# Designing a minibinder for nitrilotriacetate monooxygenase component B

The target is nitrilotriacetate monooxygenase component B from Gammaproteobacteria.

Target sequence: MALDPRALRNTLGNFATGVCLVTALDGELQPQALTVNSFSSVSLDPPLVLWSLQNNSEAYDIFATPQHYAINVLAAEQELLSTRYAQSGAHLLDPAHFTPGENGAPVITGALAVFECQLAATHEGGDHTIIVGRVARFAADTTREPLVFYRGGYRALAVS

Starting binder sequence: NFFLSSEELYRIALRLIWIYMFLEKYAEENAKNGENKEEIKIAEAIMRIIKRILKELKKLLKQQ

The two are predicted to dock like this:
Amino acid sequence: MALDPRALRNTLGNFATGVCLVTALDGELQPQALTVNSFSSVSLDPPLVLWSLQNNSEAYDIFATPQHYAINVLAAEQELLSTRYAQSGAHLLDPAHFTPGENGAPVITGALAVFECQLAATHEGGDHTIIVGRVARFAADTTREPLVFYRGGYRALAVS
Amino acid sequence: NFFLSSEELYRIALRLIWIYMFLEKYAEENAKNGENKEEIKIAEAIMRIIKRILKELKKLLKQQ
Repeated sequence: MALDPRALRNTLGNFATGVCLVTALDGELQPQALTVNSFSSVSLDPPLVLWSLQNNSEAYDIFATPQHYAINVLAAEQELLSTRYAQSGAHLLDPAHFTPGENGAPVITGALAVFECQLAATHEGGDHTIIVGRVARFAADTTREPLVFYRGGYRALAVS
Repeated sequence: NFFLSSEELYRIALRLIWIYMFLEKYAEENAKNGENKEEIKIAEAIMRIIKRILKELKKLLKQQ
């Protein structure tokens, strides 16, 4: 008998993260979004970032295959976008939530930061697929603060 | 069309989808009110044209 998965998940939750939406056009050219907190930087040269996608996700076929996608770091005010695009069957983007990106992916309006990516590699990661992207464009809005996720709940930064 | 890259085709498709979705939202909101019937007809005609273009873009992207 291996490790307790619930206890492992709870222990992992002690690592505070930002919250992201991954956005892409699907195979039917429909704009889709998925809430994740698995974003990480990888390299500055070449410019690489990663995230991991659950293999049994209902959105797996949408986000494992697009050559163009964006990672949108959510601002503190965007918790409702996070909860909306985490829901089962609710991944189609509302047109009020995005603008067209420069690299063929939707970009979330009002995001704290955006990385417009081209798929560079995927790797098996147990019950997830690790998706590595090459950053083609990026931007940030330094007037905003991040939405934080910690111990299964949304938090805000305490700023002075 | 073979003279447009797949990146250029995706950029065009993304913008067309965005326009389509705004027209759809406009038509739905005004249909509820019973207002702007002629403008709704125009929006729906434009939406049909966009849909045909997107179908062709999908074919081109599959062939790239």

All structures and binding outcomes here are computer predictions, not measurements.

## The middle of the binder's first helix

The first candidate has glycine in place of Leu14 and is a better predicted binder. The leucine lay against target Leu25, Pro100, Gly104, Ala105 and Pro106, whereas glycine only grazes this patch. Removing a hydrophobic side chain usually costs binding energy, but here it may let the helix sit more comfortably. Gly14 is carried forward.

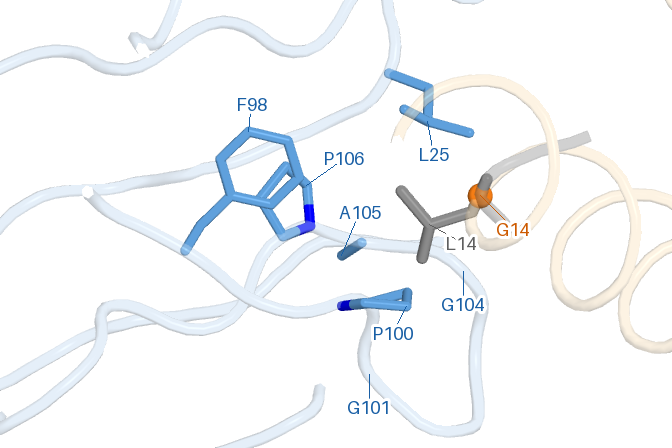
Glycine in place of Leu14 near target Leu25, Pro100 and Gly104, with the old side chain gray, the new residue orange and the target blue. Dashes in these pictures mark polar contacts in a single prediction; the text follows the consensus of the predictions, so the two can differ.

Next come glutamine in place of Tyr10, serine in place of Trp18, phenylalanine in place of Lys25 and isoleucine in place of Lys58, together expected to reduce affinity greatly. Gln10 gains hydrogen bonds to the target backbone, but Ser18 loses those that tryptophan made to target Pro95 and Phe98. The lysines' salt bridges to target Asp94 and Glu28 also disappear. These polar losses plausibly outweigh the gain.

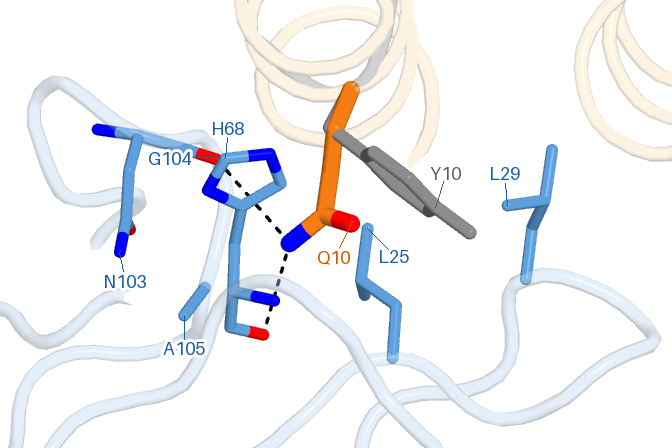
Glutamine in place of Tyr10, with target Leu25, His68 and Asn103.

A candidate with asparagine in place of Tyr10, threonine in place of Arg15, histidine in place of Trp18 and isoleucine in place of Glu56 is a better predicted binder. Asn10 stays against target His68 and adds a hydrogen bond to the backbone of Asn103. His18, which like tryptophan has a ring NH, preserves the backbone bonds to target Pro95 and Phe98. Thr15 gives up arginine's links to target Gly101 and Glu102, and Ile56, in the second helix, makes no lasting contact. The credit cannot be divided, and all four mutations enter the best design so far.

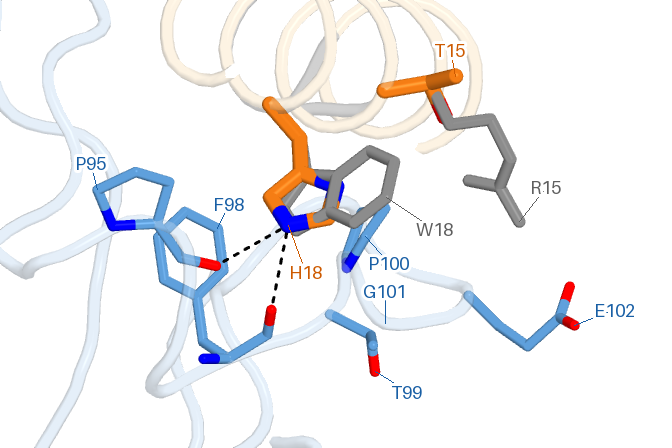
Histidine in place of Trp18 and threonine in place of Arg15, along target Pro95, Phe98, Pro100 and Glu102.

With isoleucine in place of Phe22, predicted affinity is essentially unchanged. The phenyl ring rested on target Pro95, which isoleucine only brushes, so that contact seems to contribute little. Phe22 stays.

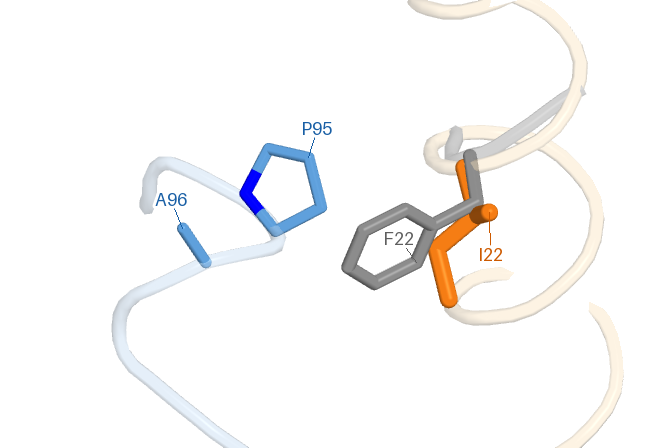
Isoleucine in place of Phe22, beside target Pro95 and Ala96.

## The charged contacts and their neighbors

Histidine in place of Glu7, lysine in place of Arg11, glutamate in place of Lys25 and proline in place of Leu54 give a far poorer predicted binder, with no reliable binding position. In the best design so far, Glu7 pairs with target Arg137, Arg11 with Glu102 and Lys25 with Asp94, while Leu54 touches target Leu29. Likely liabilities include removing the acid at 7, facing Asp94 with a like charge and putting proline in the second helix.

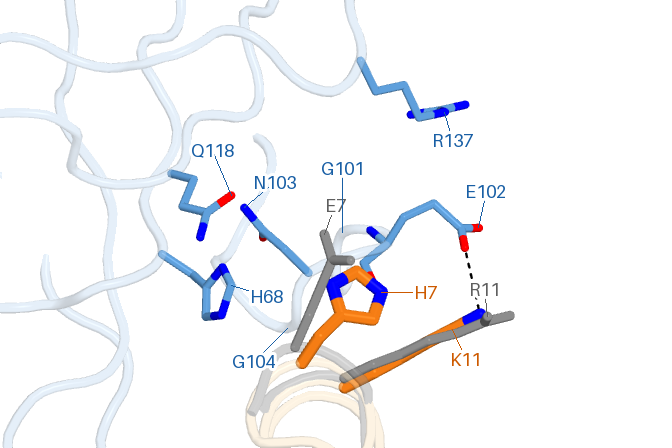
Histidine in place of Glu7 and lysine in place of Arg11, near target His68, Glu102 and Arg137.

On its own, isoleucine in place of Arg11 is expected to reduce affinity sharply. Isoleucine still touches target Glu102 and reaches Asn103, but it cannot form the salt bridge. This loop appears to need a polar partner more than a hydrophobic cover.

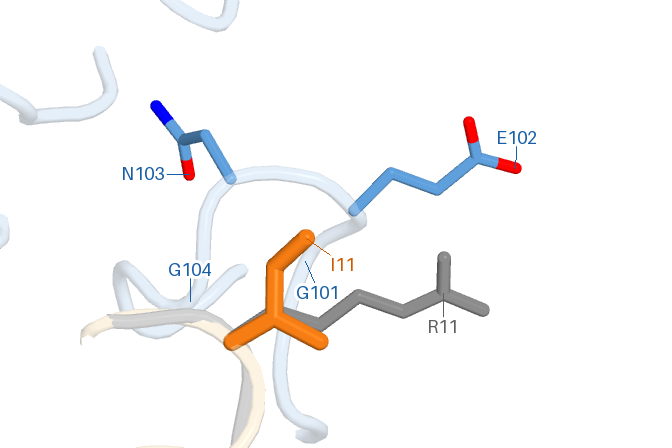
Isoleucine in place of Arg11, beside target Glu102 and Asn103.

Combining glutamine in place of Glu7, lysine in place of Ala13, threonine in place of Ile17 and glutamine in place of Lys58 yields a much poorer predicted binder that cannot be placed with confidence. The glutamines remove the charges that paired with target Arg137 and Glu28. Ala13 and Ile17 offered nonpolar surfaces to target Leu29 and Pro31, which polar replacements probably suit less well.

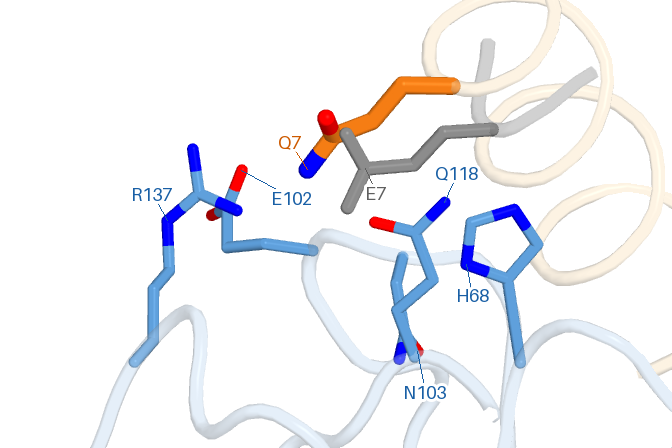
Glutamine in place of Glu7, near target His68, Asn103 and Arg137.

Another candidate carries valine in place of Glu7, phenylalanine in place of Gly14, tryptophan in place of His18 and tyrosine in place of Lys58. It is a far poorer predicted binder, and its position on the target is uncertain. The new residues cannot form salt bridges with target Arg137 or Glu28, and a ring at 14 may crowd the patch around target Pro100.

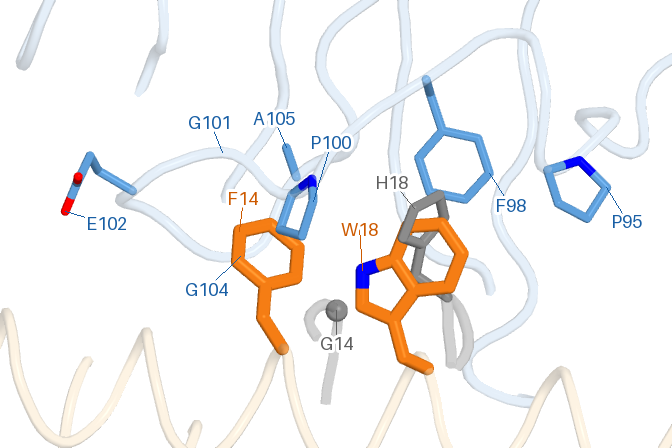
Tryptophan in place of His18 and phenylalanine in place of Gly14, near target Phe98, Pro100 and Gly104.

Histidine in place of Arg11 leaves predicted affinity about level. The salt bridge goes, but histidine stays against target Glu102 and hydrogen-bonds to its backbone. Unlike isoleucine, it offers a substitute polar interaction, which may explain the difference. Arg11 is retained.

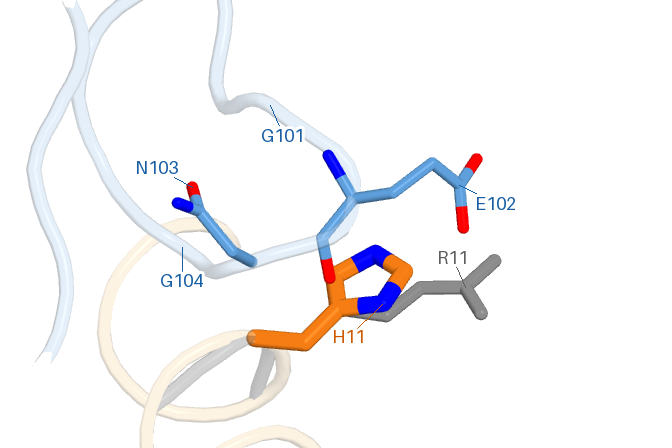
Histidine in place of Arg11, beside target Gly101, Glu102 and Asn103.

## The target surface from Leu92 to Pro106

Alanine in place of Arg11, leucine in place of His18, arginine in place of Lys25 and phenylalanine in place of Leu61 are together expected to reduce affinity greatly. Arg25 keeps the bridge to target Asp94, and Phe61 makes fuller contact with target Leu29. However, Ala11 hardly reaches target Glu102, and Leu18 covers target Pro95, Phe98 and Pro100 without histidine's hydrogen bonds. The missing polar interactions are the likelier cause.

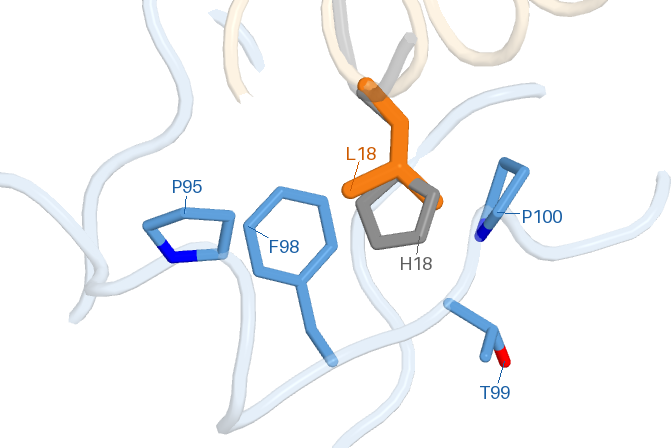
Leucine in place of His18, with target Pro95, Phe98 and Pro100.

A candidate with serine in place of Arg11, tryptophan in place of Gly14, valine in place of Met21 and histidine in place of Lys25 is a much poorer predicted binder. The binder shifts on the target. Trp14 spreads across target Leu25, Phe98 and Pro100, and Val21 adds Leu92 and Phe98 to methionine's contacts with Pro31 and Pro95. Meanwhile, the bridges to target Glu102 and Asp94 vanish, and binder Ser6 and Glu7 leave target His68. The added hydrophobic contact apparently fails to compensate.

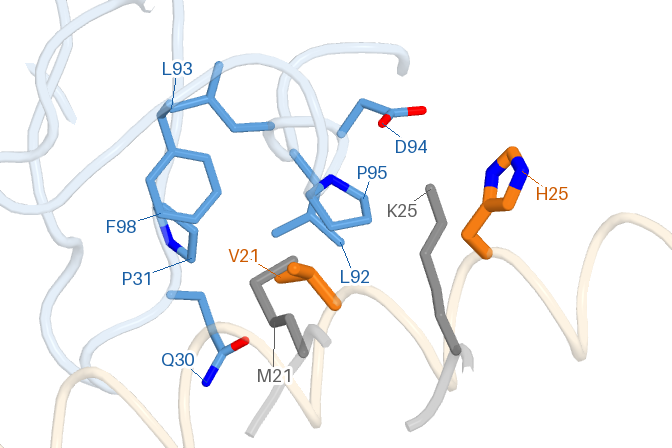
Valine in place of Met21 and histidine in place of Lys25, near target Pro31, Leu92, Asp94 and Pro95.

Glutamine in place of Asn10, tryptophan in place of His18, glutamate in place of Lys25 and valine in place of Ile40 make a poorer predicted binder. Gln10 adds a hydrogen bond to the backbone of target His68, while Trp18 keeps the bond to target Phe98 but loses that to Pro95. Position 40 stays clear of the target. Glu25 replaces the salt bridge to target Asp94 with possible repulsion, a reasonable suspect.

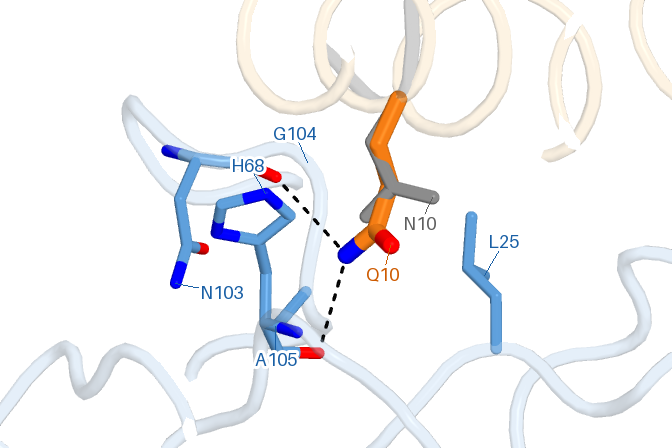
Glutamine in place of Asn10, with target Leu25, His68 and Asn103.

As a single mutation, phenylalanine in place of Gly14 is expected to reduce affinity severely, and no dependable binding position emerges. Glycine sat close to target Leu25, Pro100 and Gly104. Together with the leucine and tryptophan results, this suggests there is little room for a large side chain.

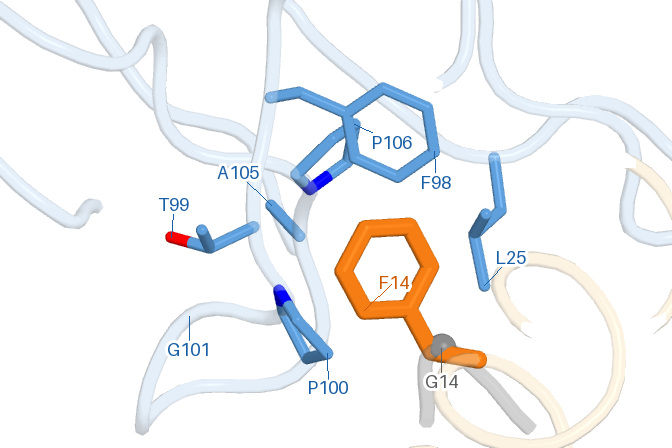
Phenylalanine in place of Gly14, near target Leu25, Pro100 and Ala105.

Predicted affinity holds steady with glutamate in place of Ser6, tryptophan in place of His18, leucine in place of Phe22 and phenylalanine in place of Tyr26. Glu6 preserves the hydrogen bond to target His68, and Trp18 still bonds to the backbone of target Phe98. Leu22 only skims target Pro95, and position 26 makes no persistent contact. Tryptophan at 18 thus seems acceptable in this combination, but none of these mutations is kept.

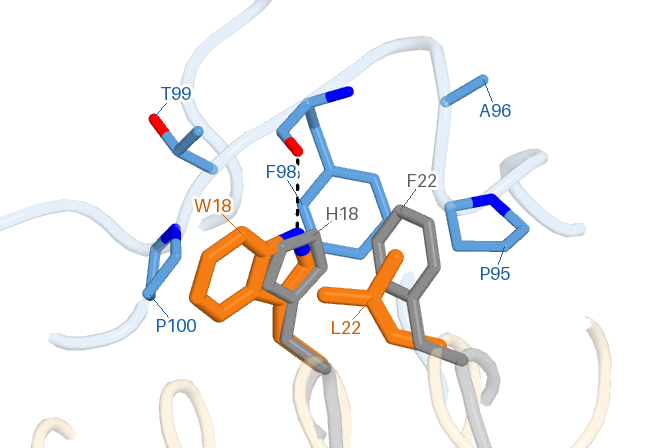
Tryptophan in place of His18 and leucine in place of Phe22, near target Pro95, Phe98 and Pro100.

## The flanks of the interface

Tyrosine in place of Glu7, threonine in place of Asn10, methionine in place of Ala13 and lysine in place of His18 produce a far poorer predicted binder with no well-defined placement. The original residues supplied the bridge to target Arg137, backbone bonds to Asn103, Pro95 and Phe98, and a compact contact with Leu29. With so much altered, no single cause can be identified.

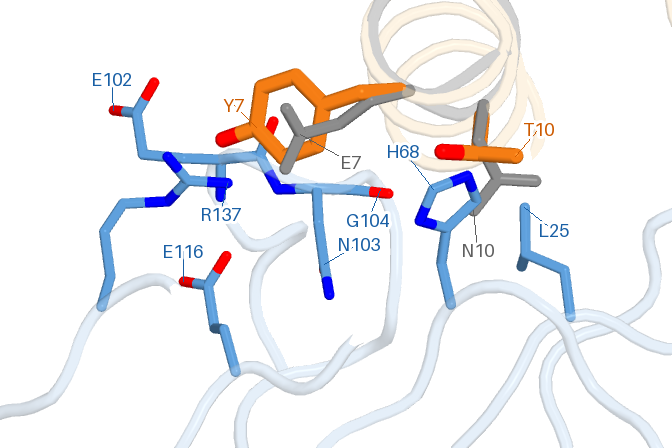
Threonine in place of Asn10 and tyrosine in place of Glu7, laid onto the earlier design's pose near target His68, Asn103 and Arg137.

Lysine in place of Arg11, this time alone, makes no appreciable difference to predicted affinity. Lysine reproduces both the contact and the salt bridge with target Glu102. The earlier candidate containing Lys11 therefore probably suffered from its other mutations. Arg11 stays.

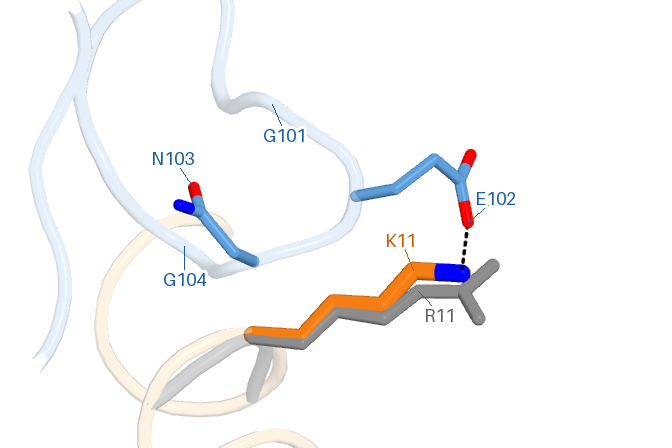
Lysine in place of Arg11, beside target Glu102 and Asn103.

A candidate with valine in place of Phe22 is an equally good predicted binder. Like isoleucine and leucine, valine makes only slight contact with target Pro95, again suggesting that the ring is dispensable. The best design so far is unchanged.

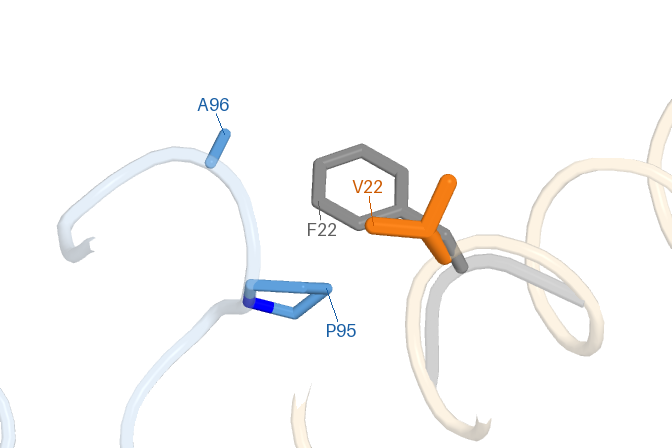
Valine in place of Phe22, beside target Pro95 and Ala96.

Together, phenylalanine in place of Glu7, asparagine in place of Ala13, glutamine in place of Lys25 and arginine in place of Lys58 are expected to reduce affinity greatly, leaving the binding position unresolved. Arg58 conserves the charge that faced target Glu28. However, target Arg137 and Asp94 lose their charged partners, and Asn13 brings a polar group to the site facing target Leu29. Any of these changes could contribute.

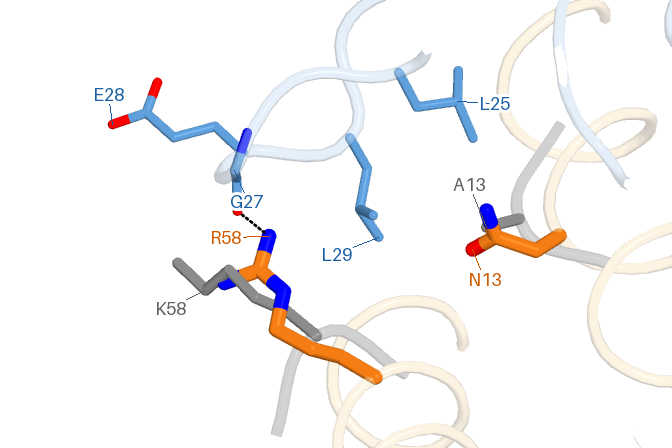
Arginine in place of Lys58 and asparagine in place of Ala13, near target Glu28 and Leu29.

## What the target wants from a binder

The best design overall carries Asn10, Gly14, Thr15, His18 and Ile56. It is a far better predicted binder than the starting design, and its interface is modelled with confidence.

Final binder sequence: NFFLSSEELNRIAGTLIHIYMFLEKYAEENAKNGENKEEIKIAEAIMRIIKRILKILKKLLKQQ

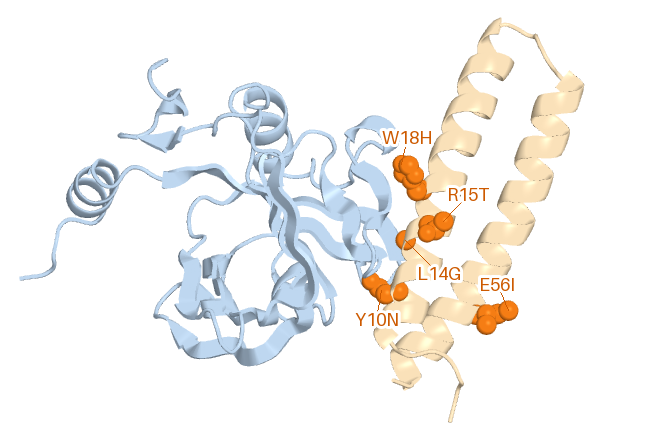
The final complex, with the target pale blue, the binder pale orange and the side chains that differ from the start as orange spheres.

The clearest lessons come from single mutations. The predictions favor glycine over bulky residues at binder position 14, opposite target Leu25, Pro100 and Gly104. At 11 they favor a side chain that can form a salt bridge or hydrogen bond with target Glu102, and arginine, lysine and histidine all serve. Position 22 accepts smaller hydrophobic residues.

Combined mutations give less certain guidance. The predictions favor a hydrogen-bonding ring at 18, histidine or tryptophan, against the backbone of target Phe98, and they accommodate asparagine at 10 beside target His68 and Asn103. They also favor keeping binder Glu7, Lys25 and Lys58 opposite target Arg137, Asp94 and Glu28, with nonpolar Ala13, Ile17, Met21 and Leu54 over target Leu29, Pro31 and Pro95.

The changes to avoid, by these predictions, are bulk at 14, a purely hydrophobic residue at 11, an acid facing target Asp94, and the removal of several polar interactions at once.